Minibinder design against 5-hydroxyisourate hydrolase

An arginine in a loop of 5-hydroxyisourate hydrolase marks this binding site, offering a positive charge, hydrogen bond donors and a flat face to lie against. The site also includes an aspartate, several histidines, leucines on strands and the end of the target chain. The binder is a helical protein of 93 residues. All structures here are computed, and every verdict on binding is a prediction from a modelled interface, not a measurement.

Target sequence: MSASGRPQPMGRLTTHVLDSAHGCPGHGIKIELYRVEGQQLELIATTLTNHDGRCDQPVLQGEDFRPGVYQLVFNAGDYYRARGVQLPEPAFLDQVVLRFGIASADDHYHVPLLISPYSYSTYRGS

Starting binder sequence: SPKNPLDELGLYPEEEVIEMFVEVYREYLKYIGEPSEEKVKAYKEYLKREFKRLKKEGYSQKMIVYMILADMDDDKFEFFKRRLIEILRELRQ

Modelled complex:
């Protein structure tokens, strides 16, 4: 509790997907978020990117936003196939999986992803 | 491809696009209660370096714009998006 008696601000997880092959936001990409517990993955959320390549709500927020190890799974293959890109079977990058740690329940974690059919890059944004 | 109003930033001279981002950043700092010409100056130098670097890597100006925006959290992004679209609308006059 703060000195004012109000709850401490809570952190959140956000992302932004850019399609570097077409030079545009990655609109309509299915994203799944998992919490890692021991050797198990627990599905926490499923969402789609909007026209800006972002999610209309944070991928994780509120009481569920707590320290731990997480995985974001981006369904890049489905996105490129929907755009008419011919991919091999199996696709080289069908799903892009980012495993990362959240160390502070009060911090904002922004995780951008740049994708192409054969490459990706990510980092922790500001 | 869906039309995004921010795509138009790829069509303006680089120097003009940098100045648009710099002015919106100045406004943003005021909006969050942290005005600083020192930070604005540093941001301009950052943008010049990033445009130069990313052009050297072969990215179009449109893609560079999106890469700069992608680094922003949602609140900052929405502020920049709204103001950049307003500026573009004014320039079409």
């Amino acid at each position: 509790m703060s000195a004012s008696g109000r709850p401490q601000p809570m952190g959140r997880l956000t992302t932004h997907v850019l399609d570097s092959a077409h030079g545009c936001p990655g609109h309509g990409i299915k994203i799944e978020l998992y919490r890692v517990e021991g050797q198990q993955l627990e599905l926490i959320a499923t969402t789609l990117t909007n026209h800006d390549g972002r999610c209309d709500q944070p991928v994780l927020q509120g009481e569920d936003f707590r320290p731990g190890v997480y995985q974001l799974v981006f369904n890049a293959g489905d996105y490129y196939r929907a755009r008419g890109v011919q991919l091999p079977e199996p696709a080289f990058l069908d799903q892009v999986v980012l495993r990362f740690g959240i160390a502070s329940a009060d911090d904002h974690y922004h995780v951008p992803l740049l994708i192409s059919p054969y490459s990706y890059s990510t980092y922790r944004g500001s | 491809s869906p039309k995004n109003p921010l795509d138009e930033l790829g069509l303006y001279p680089e120097e003009e696009v940098i100045e648009m981002f710099v002015e919106v950043y100045r406004e943003y700092l005021k909006y969050i209660g942290e005005p600083s010409e020192e930070k604005v100056k540093a941001y301009k130098e950052y943008l010049k370096r990033e445009f130069k670097r990313l052009k050297k890597e072969g990215y179009s100006q449109k893609m560079i714009v999106y890469m700069i925006l992608a680094d922003m959290d949602d609140d900052k992004f929405e502020f920049f998006k709204r103001r950049l679209i307003e500026i573009l609308r004014e320039l079409r006059q």

In the starting design, the binder's fourth helix lays Met63, Tyr66, Met67 and Ala70 against target Leu18. The arginine, target Arg54, hydrogen bonds to the backbone of binder Leu69 and Met72 and forms a salt bridge with binder Asp74. From the fifth helix, binder Phe77 rests against target Asp52 and Arg54, while binder Lys81 pairs with that same aspartate. Each variant is made from the best design so far and compared with it.

The first variant changes binder Phe77→Asn, and predicted binding is much weaker. Phenylalanine covers target Asp52 and Arg54, whereas with asparagine the binder cannot be placed reliably. A small polar amide probably cannot replace the broad surface of the ring. The starting design is retained.

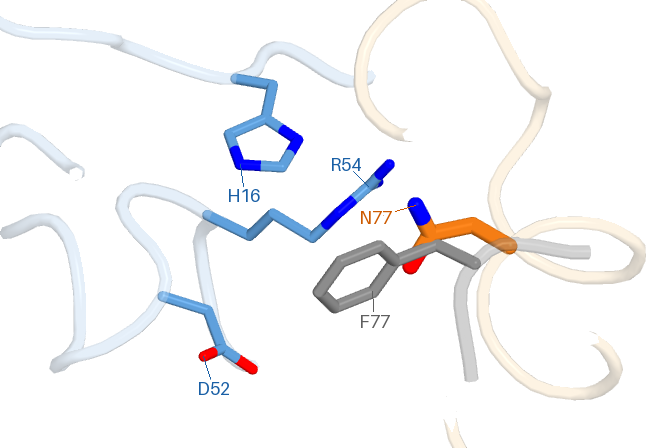
Binder Phe77→Asn beside target His16, Asp52 and Arg54, with the old side chain gray, the new one orange and target residues blue. These views use one predicted model apiece and draw its polar contacts as dashes; a bond that most other predictions lack is treated as absent in the text.

With binder Asp73→Asn and Lys81→Glu together, the modelled interaction gets weaker. Asp73, in a loop, only grazes target Arg54, His108 and Ser126, while Lys81 forms a salt bridge with target Asp52. Glutamate would plausibly turn that attraction into repulsion, but the variant's placement is uncertain and the changes are not separated. Neither is kept.

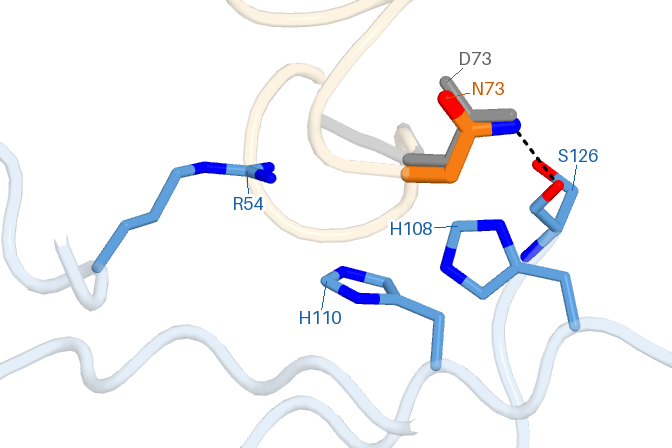
Binder Asp73→Asn with target Arg54, His108, His110 and Ser126.

Pairing Tyr66→Phe with Lys81→Asn in the binder makes predicted binding much weaker. Tyr66, which lies against target Leu18, Cys24 and Pro25, gives up its hydroxyl, and position 81 gives up the charge that pairs with target Asp52. No dependable bound arrangement emerges, so either loss or both could be responsible. The starting design stays.

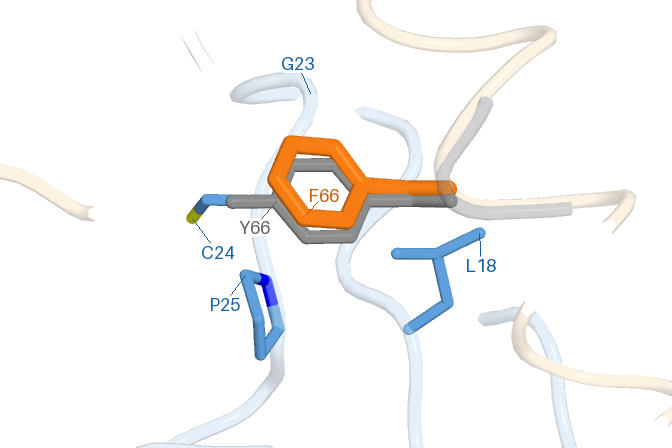
Binder Tyr66→Phe with target Leu18, Gly23, Cys24 and Pro25.

Binder Val65→Ser, in the fourth helix, gives stronger predicted binding. Neither side chain makes lasting contact with the target. Elsewhere, binder Asp71 now meets target Tyr123 and binder Phe77 reaches target His16, which suggests that the smaller residue lets the helices settle differently. This variant becomes the best design so far.

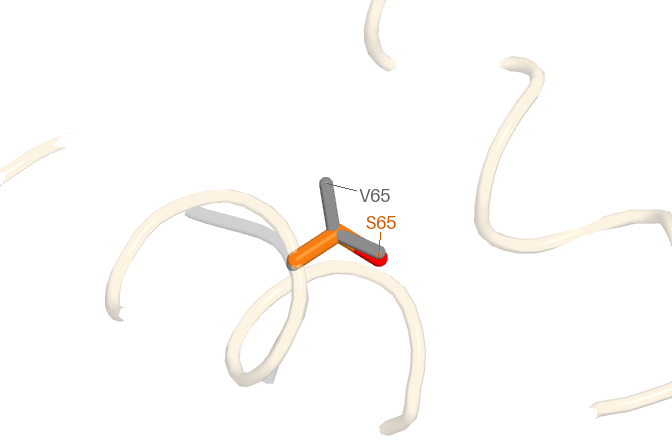
Binder Val65→Ser, with no target residue near enough to be drawn.

After binder Leu69→Gly, the modelled interaction gets much weaker. Leu69 bonds to target Arg54 through its backbone, which glycine could do in principle, yet the variant has no reliable position on the target. Glycine's flexibility and missing side chain may unsettle the part of the fourth helix that presents this backbone. Leucine stays.

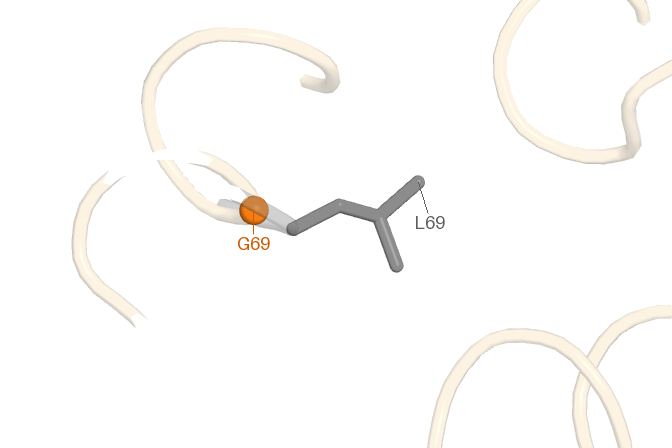
Binder Leu69→Gly, with no target residue within drawing range.

The next variant combines binder Glu50→Gln and Asp71→Val, and predicted binding is stronger. Position 50, in the third helix, goes from no steady contact to brushing target Gly125. At position 71, in the fourth helix, aspartate's hydrogen bonds to target Tyr123 and Ser126 give way to valine nestling against target Tyr123, Arg124 and Gly125. Avoiding a partly buried charge may outweigh the lost bonds, though this pair alone cannot assign the credit. Both changes are carried forward.

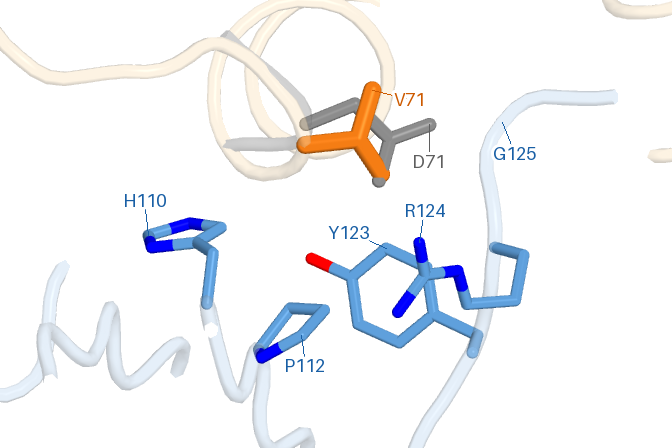
Binder Asp71→Val with target His110, Pro112, Tyr123, Arg124 and Gly125.

Binder Phe77→Asn, repeated on this newer background, leaves predicted binding much weaker. The ring being removed now touches target His16 as well as Asp52 and Arg54, and once more the binder has no trustworthy placement without it. The gains elsewhere apparently do not compensate, and the change is dropped.

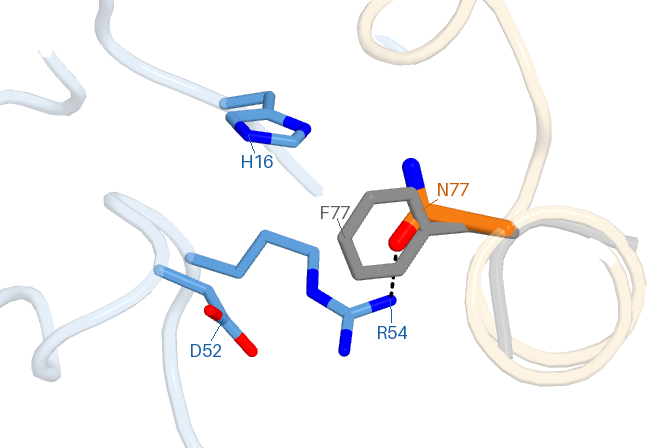
Binder Phe77→Asn with target His16, Asp52 and Arg54.

With binder Val71→Ala, predicted binding is about the same. Alanine holds on to target Tyr123 but no longer reaches target Arg124 or Gly125. Those further contacts therefore seem to add little, and a small nonpolar group against the tyrosine may be enough. The best design so far keeps valine.

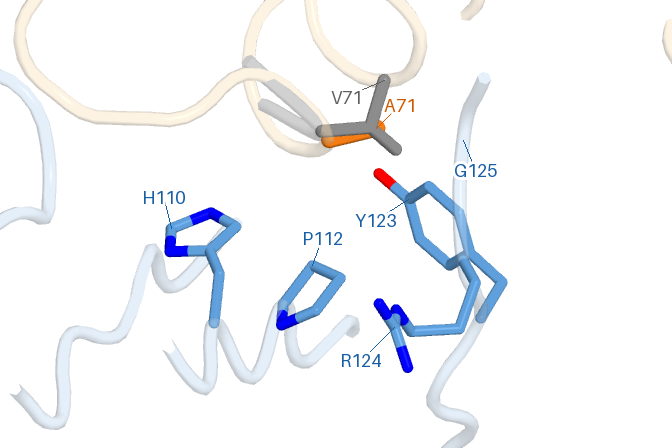
Binder Val71→Ala with target His110, Pro112, Tyr123, Arg124 and Gly125.

Changing binder Tyr59→Gly and Phe77→Val at once makes the modelled interaction much weaker. Tyr59 reaches from a loop onto target Leu114, a contact that appeared with the changes at 50 and 71, and Phe77 spans target His16, Asp52 and Arg54. Without these rings the complex cannot be modelled with confidence. Lost aromatic surface is a likely cause, with each position's share unknown, and both changes are discarded.

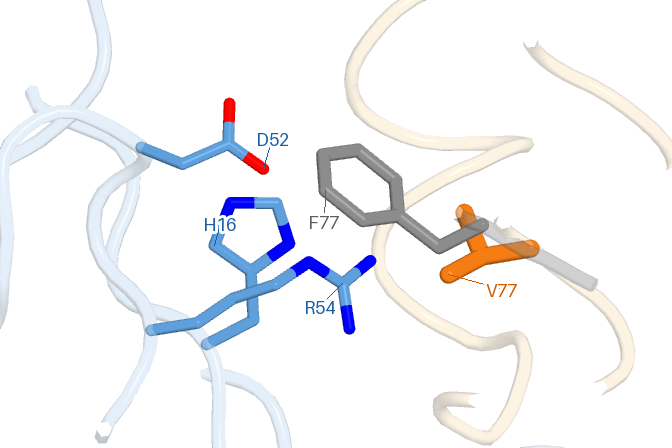
Binder Phe77→Val with target His16, Asp52 and Arg54.

Binder Val71→Glu gives weaker predicted binding. Glutamate still meets target Tyr123 but leaves Arg124 and Gly125, and binder Phe77 slips off target His16. Since alanine gives up the same local contacts at no evident cost, glutamate's charge or length is the likelier problem. Valine remains.

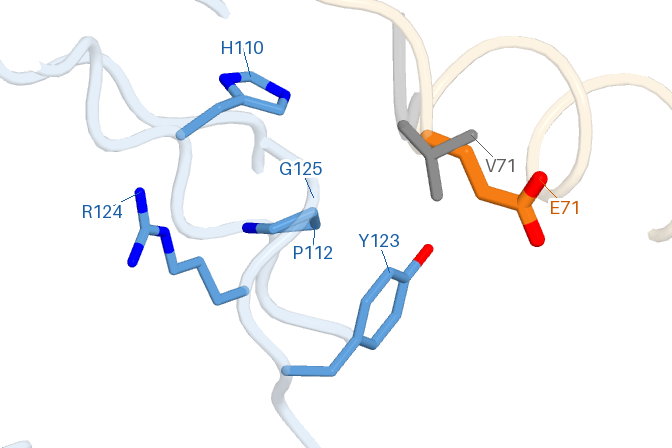
Binder Val71→Glu with target His110, Pro112, Tyr123, Arg124 and Gly125.

When binder Val71→Asp restores the starting residue, the modelled interaction gets weaker. Aspartate touches target Tyr123 and hydrogen bonds to it, but that bond apparently does not repay the cost of taking a carboxylate partly out of water. Because binder Gln50 is still present, this variant isolates position 71 and shows that the predictions prefer valine to aspartate in its own right. The reversal is not kept.

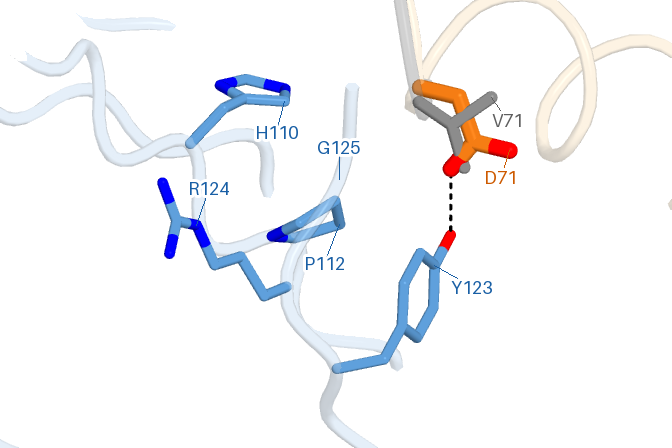
Binder Val71→Asp with target His110, Pro112, Tyr123, Arg124 and Gly125.

For binder Met67→Leu, in the fourth helix, predicted binding is much weaker. Methionine lies against target Leu18 and Tyr123, and leucine keeps both and adds target Leu114. Binder Asp75 gains a salt bridge with target Arg12, while binder Phe77 loses target His16. These contacts do not explain so large a drop, though a branched side chain may fit less comfortably than a flexible one. Methionine is retained.

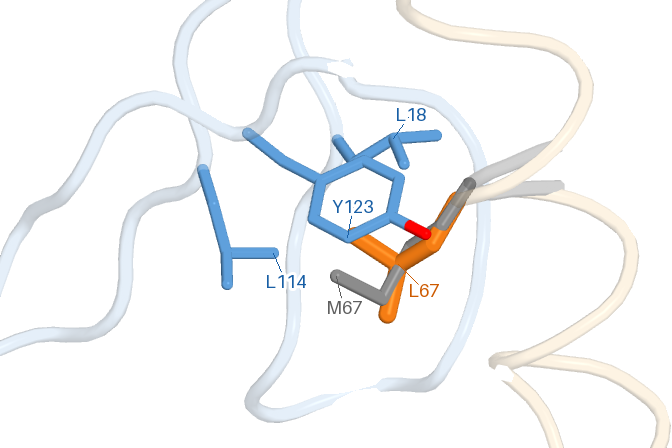
Binder Met67→Leu with target Leu18, Leu114 and Tyr123.

A variant carrying binder Glu23→Leu and Val71→Glu has weaker predicted binding. Position 23, in the second helix, has no lasting target contact in either form. Of valine's partners, Glu71 retains only target Gly125, and a new salt bridge from binder Asp75 to target Arg12 does not rescue the design. The result resembles that of glutamate alone, and neither change goes forward.

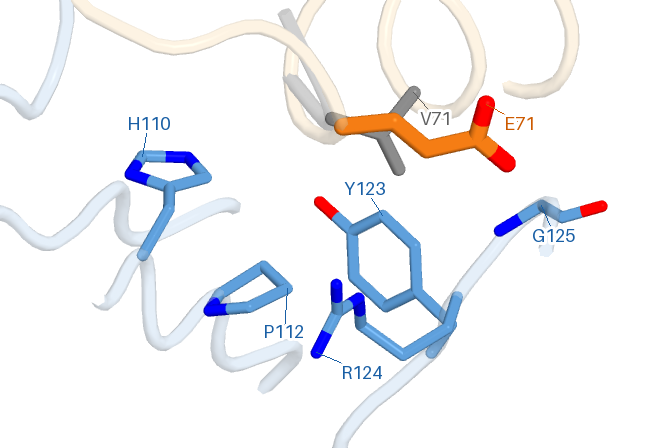
Binder Val71→Glu with target His110, Pro112, Tyr123, Arg124 and Gly125.

Binder Tyr59→Met makes the modelled interaction much weaker. Where tyrosine rests on target Leu114, methionine hardly reaches it, and binder Phe77 also parts from target His16. Being hydrophobic is apparently not enough in this loop, where the breadth and rigidity of a ring may help seat the binder. Tyrosine stays.

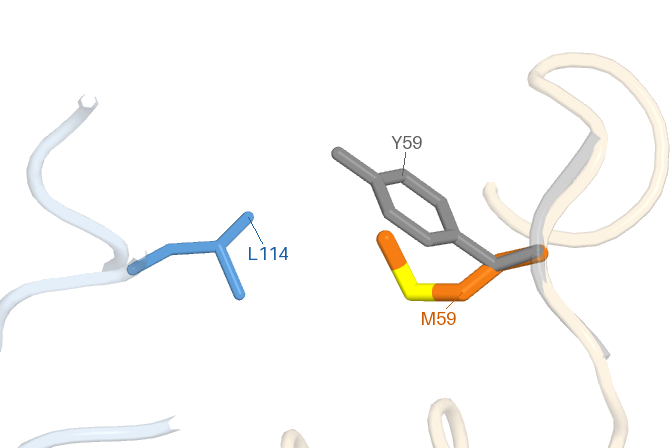
Binder Tyr59→Met with target Leu114.

With binder Val71→Tyr, predicted binding is weaker. Valine's close fit against target Tyr123, Arg124 and Gly125 is replaced by glancing contact with target His110 and Tyr123. Binder Ala70 loses its backbone hydrogen bond to target Arg54, and binder Phe77 loses target His16. The ring seems too bulky to fit without shifting its neighbours, and the change is set aside.

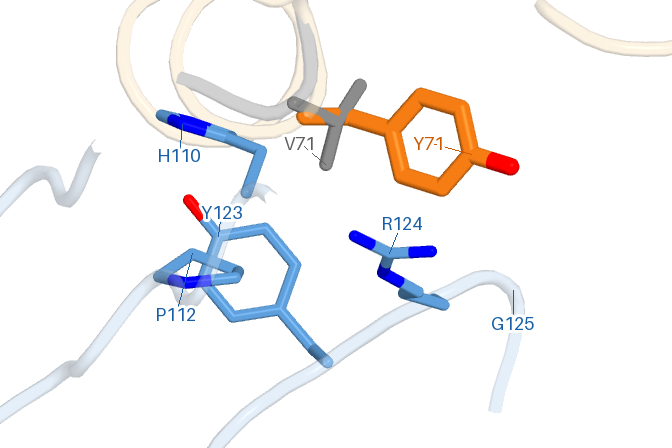
Binder Val71→Tyr with target His110, Pro112, Tyr123, Arg124 and Gly125.

Asn4→His, in the binder's opening loop, makes the modelled interaction stronger. Asparagine only skims target Pro25, His51 and Asp52, whereas histidine sits against the first two and hydrogen bonds to the aspartate. Its larger polar ring plausibly suits this mixed surface. Meanwhile binder Met67 gains a backbone hydrogen bond to target Tyr123, and binder Asp74 switches its salt bridge from target Arg54 to Arg12. His4 joins the best design so far.

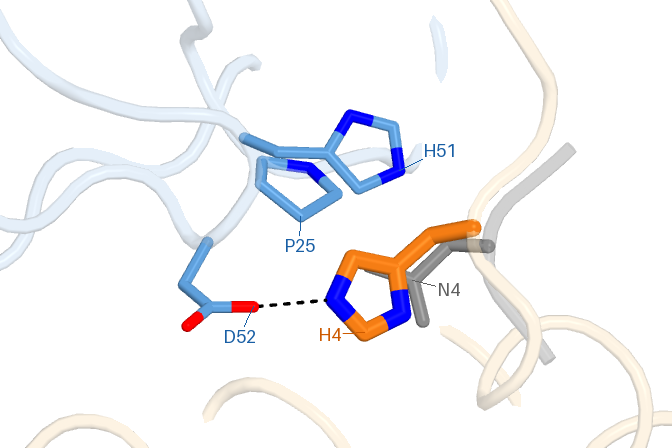
Binder Asn4→His with target Pro25, His51 and Asp52.

Following binder Tyr66→Arg, predicted binding is much weaker. Arginine keeps tyrosine's contacts with target Leu18 and Pro25 and adds Cys24, but its charge is probably ill suited to this largely nonpolar patch. Binder Met67 also loses target Leu114 and its backbone bond to target Tyr123, and binder Asp74 swings back from target Arg12 to Arg54. Tyrosine is kept.

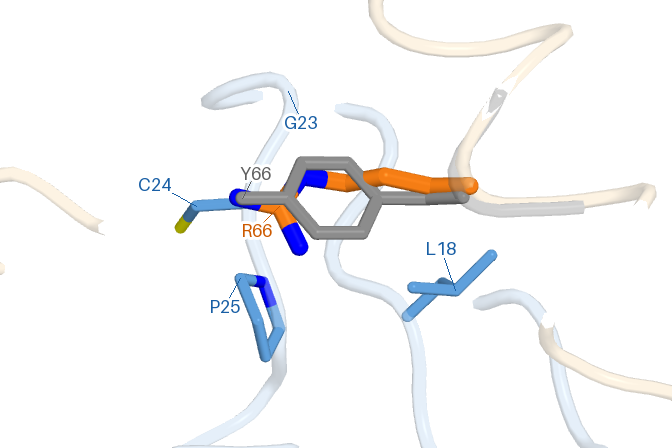
Binder Tyr66→Arg with target Leu18, Gly23, Cys24 and Pro25.

Binder Phe77→Tyr leaves the modelled interaction essentially unchanged. The ring still covers target His16, Asp52 and Arg54, and tyrosine adds a hydrogen bond to the aspartate, while binder Met67 loses its backbone bond to target Tyr123. The ring seems to be what matters, with the added bond bringing no net gain. Phenylalanine remains in the best design so far.

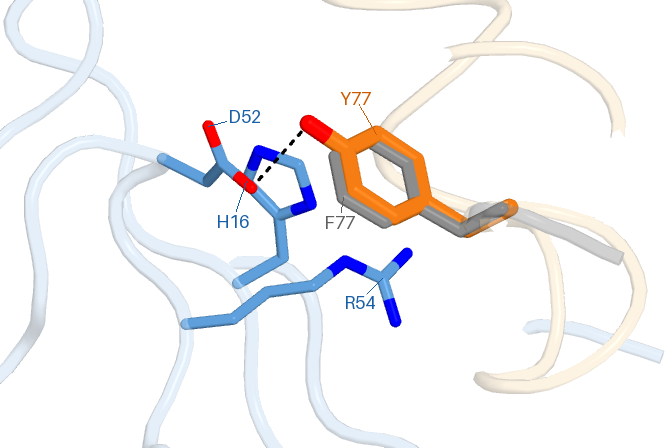
Binder Phe77→Tyr with target His16, Asp52 and Arg54.

Changing binder Leu69→Trp gives weaker predicted binding. Tryptophan leans on target Asp52, but the position's backbone hydrogen bond to target Arg54 is gone. New links from binder Asp74 to target Arg54 and from binder Lys81 to target His51 do not make up the difference. As with glycine, the change may disturb how this backbone meets the arginine, and it is not kept.

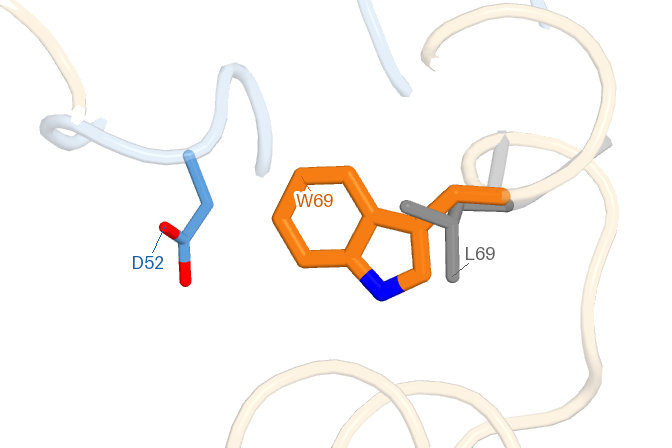
Binder Leu69→Trp with target Asp52.

The best design overall carries Asn4→His, Glu50→Gln, Val65→Ser and Asp71→Val. Its predicted binding is much stronger than that of the starting design, and its interface is modelled with confidence.

Final binder sequence: SPKHPLDELGLYPEEEVIEMFVEVYREYLKYIGEPSEEKVKAYKEYLKRQFKRLKKEGYSQKMISYMILAVMDDDKFEFFKRRLIEILRELRQ

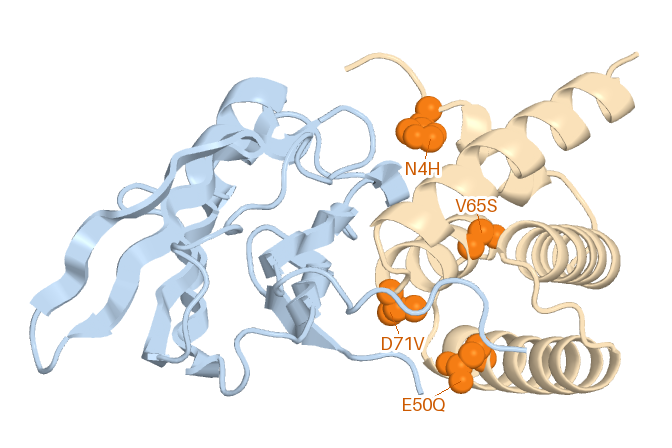
The whole final complex, with the target pale blue, the binder pale orange and the side chains that differ from the start as orange spheres.

Against this target, the predictions favor a helix that covers target Leu18 and Leu114 with uncharged, largely hydrophobic side chains, here binder Met63, Tyr66, Met67 and Ala70. Methionine is preferred to leucine at 67, and tyrosine to methionine at 59 in the preceding loop. Binder position 71 does best with a small nonpolar residue, valine or alanine, against target Tyr123. Serine is favored over valine at binder position 65, apparently for indirect reasons, while the contribution of binder Gln50 is unresolved.

Around target Asp52 and Arg54, the predictions favor an aromatic ring at binder position 77, either phenylalanine or tyrosine, and histidine at binder position 4. They also favor leucine at binder position 69, whose backbone joins that of binder Ala70 and Met72 in bonding to the arginine. Keeping binder Lys81 opposite the aspartate looks prudent, although it is never changed alone. The choices to avoid in the binder are acidic or bulky residues at 71, arginine at 66, glycine or tryptophan at 69, and loss of the ring at 59 or 77. An extra contact or hydrogen bond is not by itself a sign of stronger predicted binding.